Interviewer: What is the target?

Designer: A small secreted protein from the leotiomyceta fungi, possibly just one domain of it. The site spans several strands and their neighbouring loops.

Interviewer: The target sequence is: MQFTTSILALAGVFAMTASAAPAASLNPEIIARANSKLNQYTNADCLDNQGNNVPSYHASPPARKCYNIDSTTVSFYFGLGPLSQTWAYAEAGCGGLSVNLGGNGGCQAVEANFSDRFGTIRSVMMD

The starting binder, a nanobody, is: QVQLVESGGGLVQAGGSLRLSCAASGSIFSINNMGWYRQAPGKQRELVAVIDSKGSTLYADSVEGRSTISSDNAKNTVYLQLSSLKPEDTAVYYCNAQVILRDGGTDAYPYWGQGTQVTVSS

Predicted starting complex, target first:
Amino acid sequence: MQFTTSILALAGVFAMTASAAPAASLNPEIIARANSKLNQYTNADCLDNQGNNVPSYHASPPARKCYNIDSTTVSFYFGLGPLSQTWAYAEAGCGGLSVNLGGNGGCQAVEANFSDRFGTIRSVMMD
Amino acid sequence: QVQLVESGGGLVQAGGSLRLSCAASGSIFSINNMGWYRQAPGKQRELVAVIDSKGSTLYADSVEGRSTISSDNAKNTVYLQLSSLKPEDTAVYYCNAQVILRDGGTDAYPYWGQGTQVTVSS
Repeated sequence: MQFTTSILALAGVFAMTASAAPAASLNPEIIARANSKLNQYTNADCLDNQGNNVPSYHASPPARKCYNIDSTTVSFYFGLGPLSQTWAYAEAGCGGLSVNLGGNGGCQAVEANFSDRFGTIRSVMMD
Repeated sequence: QVQLVESGGGLVQAGGSLRLSCAASGSIFSINNMGWYRQAPGKQRELVAVIDSKGSTLYADSVEGRSTISSDNAKNTVYLQLSSLKPEDTAVYYCNAQVILRDGGTDAYPYWGQGTQVTVSS
């Protein structure tokens, strides 16, 4: 029985036990940006094929969950929220060579050309 | 539960060589890859080299041709040989390992060493 899937936003949610935390008024944008973000796009520069910023896939990744990059994805946006860094992997399932994309977030081309053996990002994981 | 211990850093003259070592220990089922990153003052941490469990390697452009990464998988140890060292190689060098903690697990757990200083004098 498996029920620990994509409700991984939960990690951020029950960091909301610190939710009393922001006893004062909370800026809704700050709360929205507390979650991690992984958005995949069918064109470069985090755009769809019509030139709009509309992802073909999106998630709020929890720590250490592997996400495969869809075969139609040309770029993806990652935002760390409460997490500290993003790892890119040469193989699906977060296998093979890896590169740390750091903690700043941003738009990443799937064809990253890190080396001859790691030209295309096949999966990512944030922690 | 998992520790990485770096060694081999120090002060070296430009043009010289160093060999860094990093051993992983603790509750480890398997290691997907190991590698080295470095951070110079005021800069972001950057890749130096990584090797996966099949022996595939990746080098940063700045060290390609003058570095060699290798592993002893029986000892969960990775080595980085740096040669033709330049003052711009001065940094703290950090070992990283992507670890699977249990049989059948698919979640990678990245671990970092505490870092070892490499200083290249002109």

How should I read the results?

Designer: Every structure and binding effect here is computed, with no experimental measurement behind it. Numbering is sequential along each chain, not by an antibody scheme. Each candidate is compared with the reference, the best design so far.

Interviewer: What is the expected effect of V50I with Y59D, both in CDR2?

Designer: Binding is expected to diminish sharply. In the reference, Val50 rests against target Leu97 and Tyr59 grazes target Phe114. The candidate has no reliable pose, so neither mutation can be singled out.

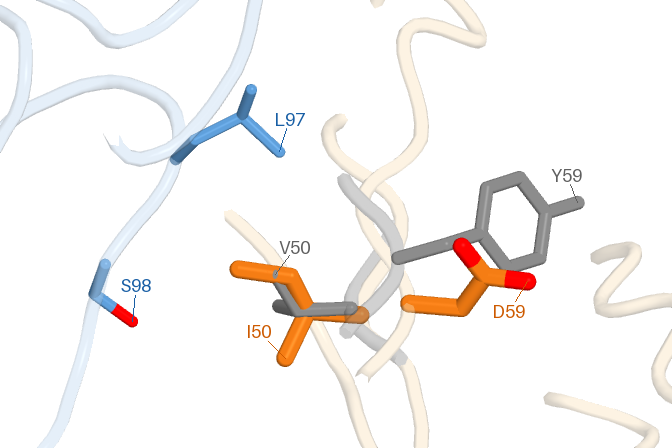
V50I and Y59D near target Leu97 and Ser98, with old side chains gray, new ones orange and target residues blue. Here and below, any dashes link polar atoms that lie close in one sampled model; some don't hold up in repeat predictions, and the text doesn't count them.

Interviewer: Does L58F in CDR2 with D107H in CDR3 reduce affinity?

Designer: Yes, predicted affinity falls steeply, and the placement becomes uncertain. Binder Leu58 nestles against target Val99, Phe114, Ser115 and Phe118, while binder Asp107 only brushes target Arg64.

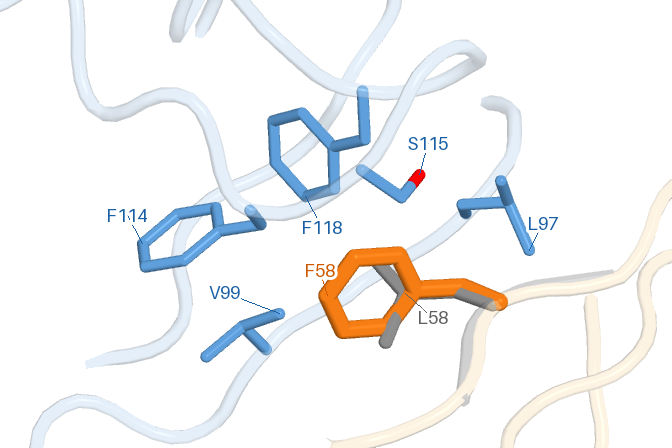
L58F overlaid on the reference pose, among target Leu97, Val99, Phe114, Ser115 and Phe118.

Interviewer: Would a candidate with F29G, D52T, S56T and R102T outcompete the reference?

Designer: Plausibly not; the predictions look evenly matched, so the reference stays. In CDR2, Thr52 keeps contact with target Gly96 and Leu97 while removing a negative charge near target Glu91, but Thr56 loses serine's hydrogen bond to target Arg117. Binder positions 29 and 102 make no lasting contact either way. Gains and losses may cancel.

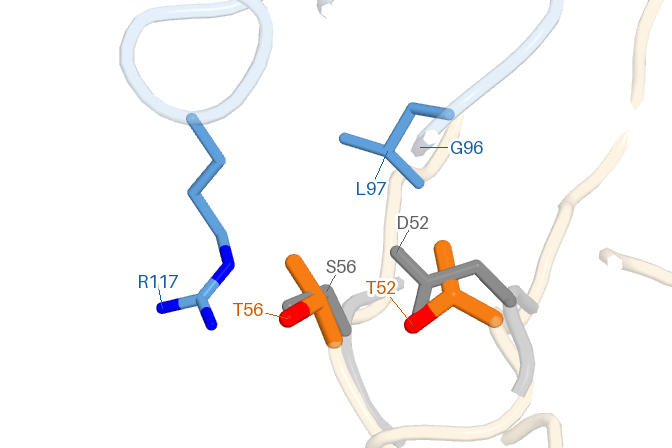
D52T and S56T beside target Gly96, Leu97 and Arg117.

Interviewer: What should I expect from L58F alone?

Designer: Much weaker predicted binding, with no dependable pose. This mutation is enough by itself, perhaps because a rigid ring cannot fit the largely hydrophobic patch that leucine occupies.

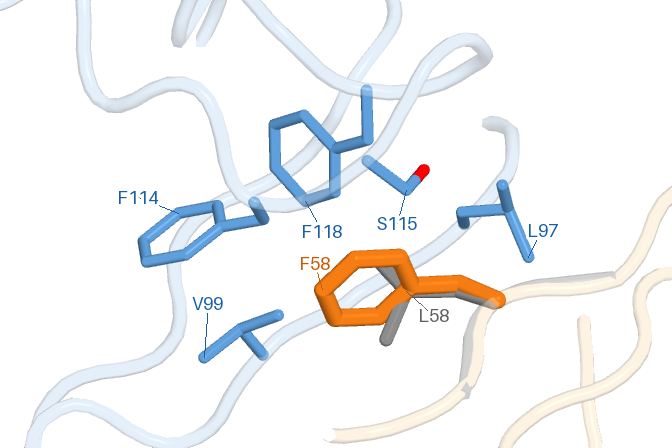
L58F superimposed on the reference pose, with target Val99, Phe114, Ser115 and Phe118.

Interviewer: Does L58M with D107E lower affinity?

Designer: Yes, computed affinity drops heavily, and no convincing pose emerges. Methionine is hydrophobic too, so leucine's branched shape may matter, although the longer acid at binder position 107 could contribute.

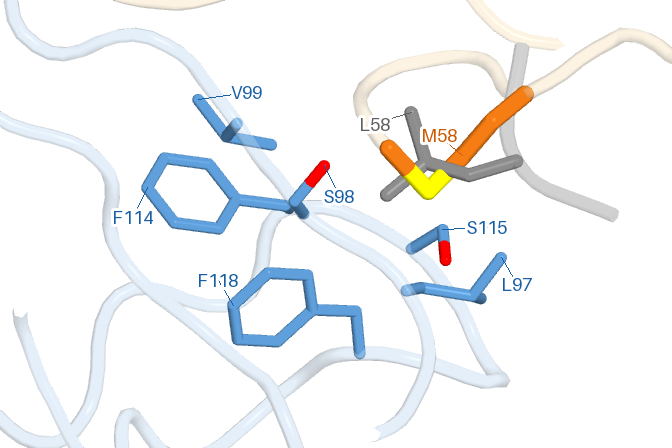
L58M among target Leu97, Val99, Phe114 and Phe118.

Interviewer: Would K54H, in CDR2, outcompete the reference?

Designer: No, it is predicted to lose badly, with its position unresolved. Binder Lys54 only skims target Glu91. Losing a positive charge near that acid might matter, but so faint a contact hardly explains the drop.

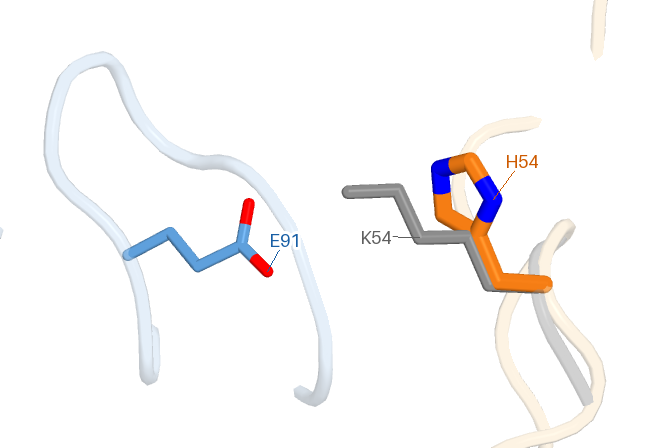
K54H laid over the reference pose, near target Glu91.

Interviewer: What is the expected effect of V50H with K54R?

Designer: Binding is expected to weaken greatly, again without a trustworthy pose. Arginine preserves the charge at binder position 54, while histidine brings a polar ring to target Leu97. Both candidates that enlarge Val50 fare poorly, which hints at limited room, but each carries another mutation.

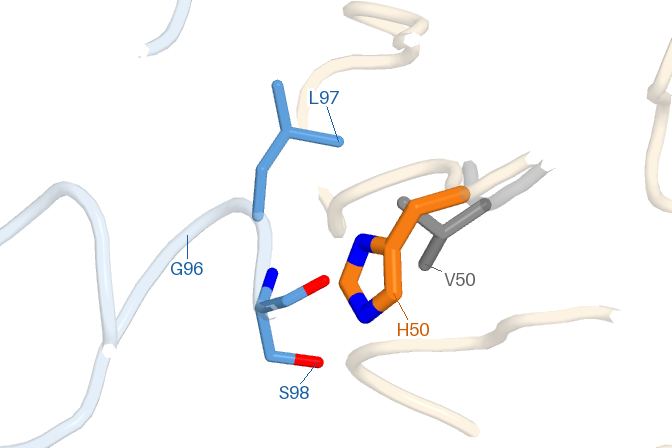
V50H overlaid on the reference pose, beside target Gly96, Leu97 and Ser98.

Interviewer: Does combining S56T, L58F, N96R and Q98F reduce affinity?

Designer: Yes, modelled affinity decreases sharply, and the pose is unreliable. In the reference's CDR3, Asn96 lies against target Trp87 and Gln98 hydrogen-bonds to target Tyr89. Since L58F is damaging alone, we learn little about the others.

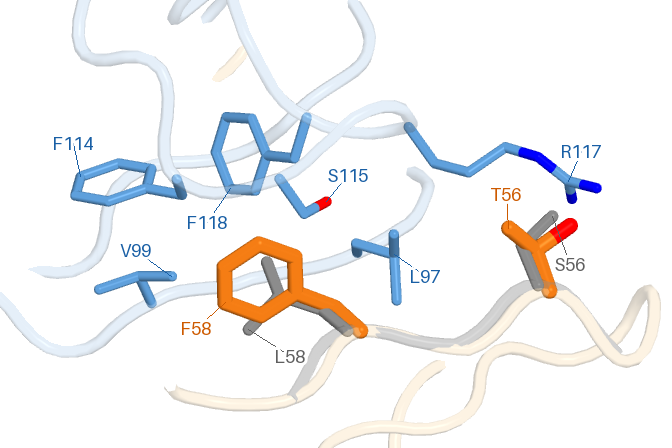
L58F and S56T placed on the reference pose, near target Leu97, Phe114, Arg117 and Phe118.

Interviewer: Would S30G, S56R, T106I and P110H together outcompete the reference?

Designer: Yes, by a wide predicted margin, and this becomes the reference. Binder Arg56 exchanges serine's hydrogen bond to target Arg117 for a salt bridge with Glu91, still touching Leu97. In CDR3, Ile106 gains contact with target Arg64. His110 keeps proline's contact with target Trp87, gives up Met125 and adds a hydrogen bond to Tyr89. Gly30, in CDR1, makes no stable contact, but nearby Asn32 now hydrogen-bonds to the target backbone at Cys94 and Gly96. This comparison cannot divide the credit.

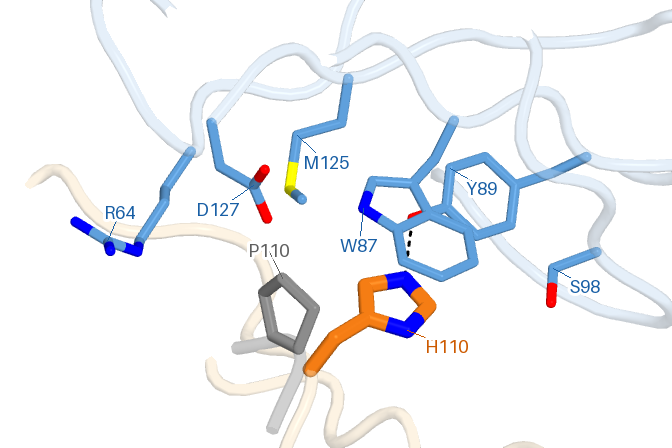
P110H with target Arg64, Trp87, Tyr89 and Met125.

Interviewer: What do you expect from T57Y in CDR2 with Q98N in CDR3?

Designer: Binding is expected to improve, and both carry forward. Tyr57 retains threonine's hydrogen bond to target Arg117 and also leans against it, as aromatic rings often do with arginine. The shorter Asn98 loses glutamine's hydrogen bond to the target's Cys94 backbone and most of its contact with Tyr89. Meanwhile, binder Ile100 settles against Cys94, and Leu58 against Arg117. Either mutation could be responsible.

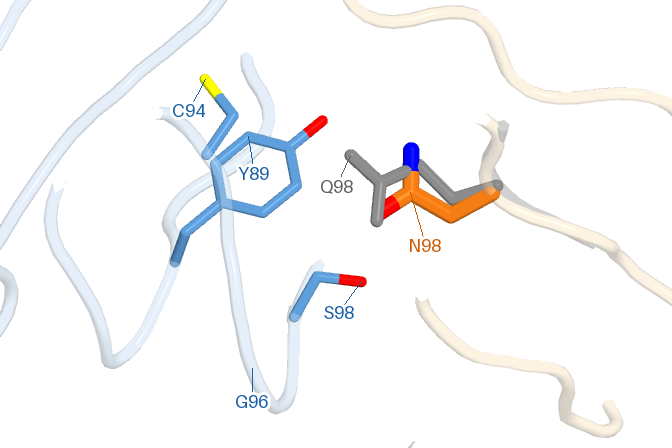
Q98N near target Tyr89, Cys94, Gly96 and Ser98.

Interviewer: Does the set N33H, I51M, D52Y and R102Y reduce affinity?

Designer: Yes, predicted affinity plunges, leaving no credible pose. Binder Asn33, in CDR1, normally hydrogen-bonds to target Ser98 and the Gly96 backbone, and Asp52 sits against Gly96 and Leu97. Rings could disrupt either spot. Binder Ile51 and Arg102 have only glancing contacts.

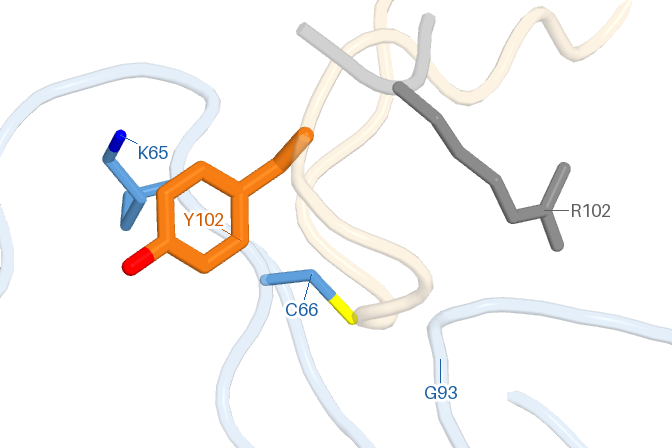
R102Y overlaid on the reference pose, near target Lys65, Cys66 and Gly93.

Interviewer: Would H110P outcompete the reference?

Designer: No, it is predicted to lose by a long way. Proline regains target Met125 but cannot hydrogen-bond to Tyr89. Binder Ile100 also loses target Cys94, and Ile106 loses its backbone hydrogen bond with target Cys66. This single reversal shows that His110 matters in the model, perhaps by also positioning CDR3.

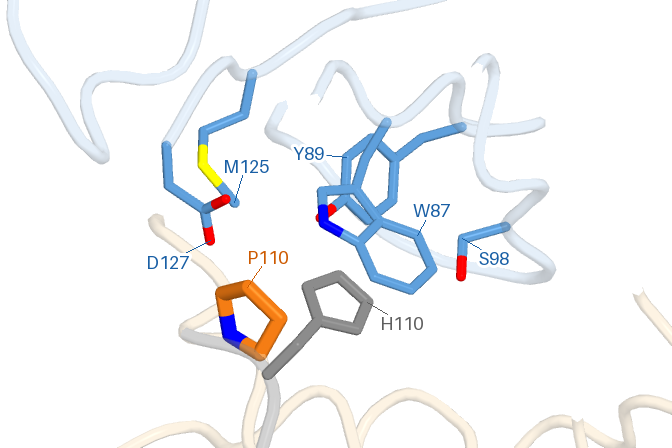
H110P beside target Trp87, Tyr89 and Met125.

Interviewer: What is the expected effect of D107Y?

Designer: It is expected to enhance binding, giving a new reference. Binder Asp107 scarcely reaches target Arg64 and Lys65, whereas tyrosine lies against both. An acid might seem their natural partner, but a broad ring probably makes better use of those long side chains.

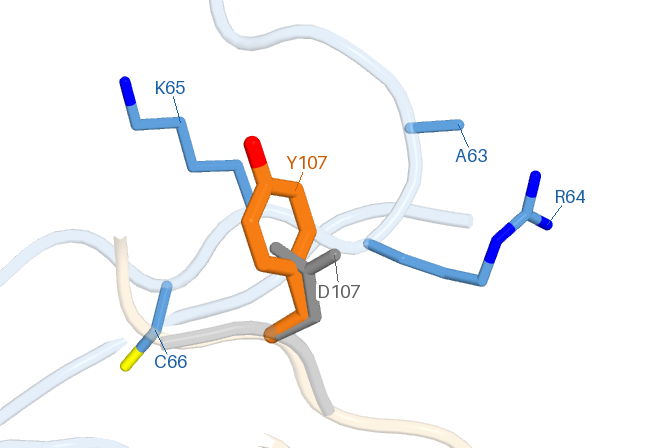
D107Y alongside target Ala63, Arg64, Lys65 and Cys66.

Interviewer: Does Y57R reduce affinity?

Designer: No, predicted affinity seems steady, and Tyr57 stays. Arginine loses the hydrogen bond and close contact with target Arg117, and binder Leu58 loses touch with it too. Those contacts therefore appear dispensable.

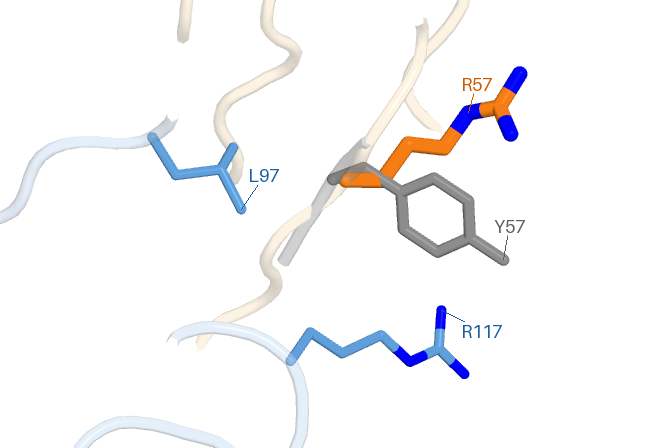
Y57R near target Leu97 and Arg117.

Interviewer: Would D52Y alone outcompete the reference?

Designer: No, it is predicted to fall far behind, with no settled pose. Binder position 52 lies against target Gly96 and Leu97. Threonine was tolerated there alongside other mutations, so tyrosine's bulk seems a likelier problem than the lost charge.

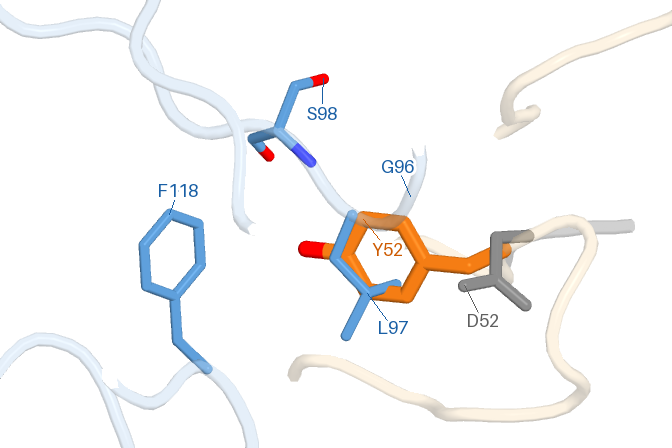
D52Y superimposed on the reference pose, with target Gly96, Leu97, Ser98 and Phe118.

Interviewer: Which design comes out best overall?

Designer: The one carrying S30G, S56R, T57Y, Q98N, T106I, D107Y and P110H. It is predicted to bind far better than the start, with a confidently modelled interface.

Its sequence is: QVQLVESGGGLVQAGGSLRLSCAASGSIFGINNMGWYRQAPGKQRELVAVIDSKGRYLYADSVEGRSTISSDNAKNTVYLQLSSLKPEDTAVYYCNANVILRDGGIYAYHYWGQGTQVTVSS

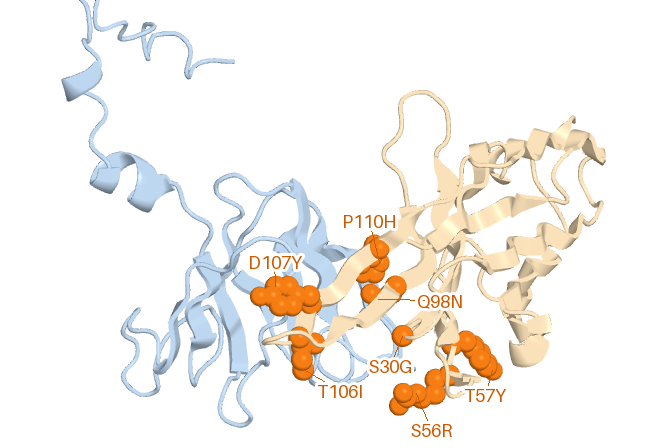
The final complex, with the target pale blue, the binder pale orange and side chains that differ from the start as orange spheres.

Interviewer: What does this target want from a binder?

Designer: The predictions favor compact side chains at binder positions 50 and 52, beside target Leu97, and leucine at 58, against Leu97 and Phe118. The preferred design has Asn32 and Asn33 hydrogen-bonding to the target backbone around Gly96, and the positive Lys54 and Arg56 pairing with target Glu91.

In CDR3, they favor histidine at 110, against target Trp87 and hydrogen-bonded to Tyr89, and tyrosine at 107, against Arg64 and Lys65. Backbone hydrogen bonds from binder Ile106 and Ala108 to target Cys66 and Arg64 support that loop, while framework Tyr37 and Trp112 also contact Trp87.

Binder position 57 accepts tyrosine or arginine. The clearest things to avoid, on these predictions, are tyrosine at 52, histidine at 54, phenylalanine at 58 and proline at 110.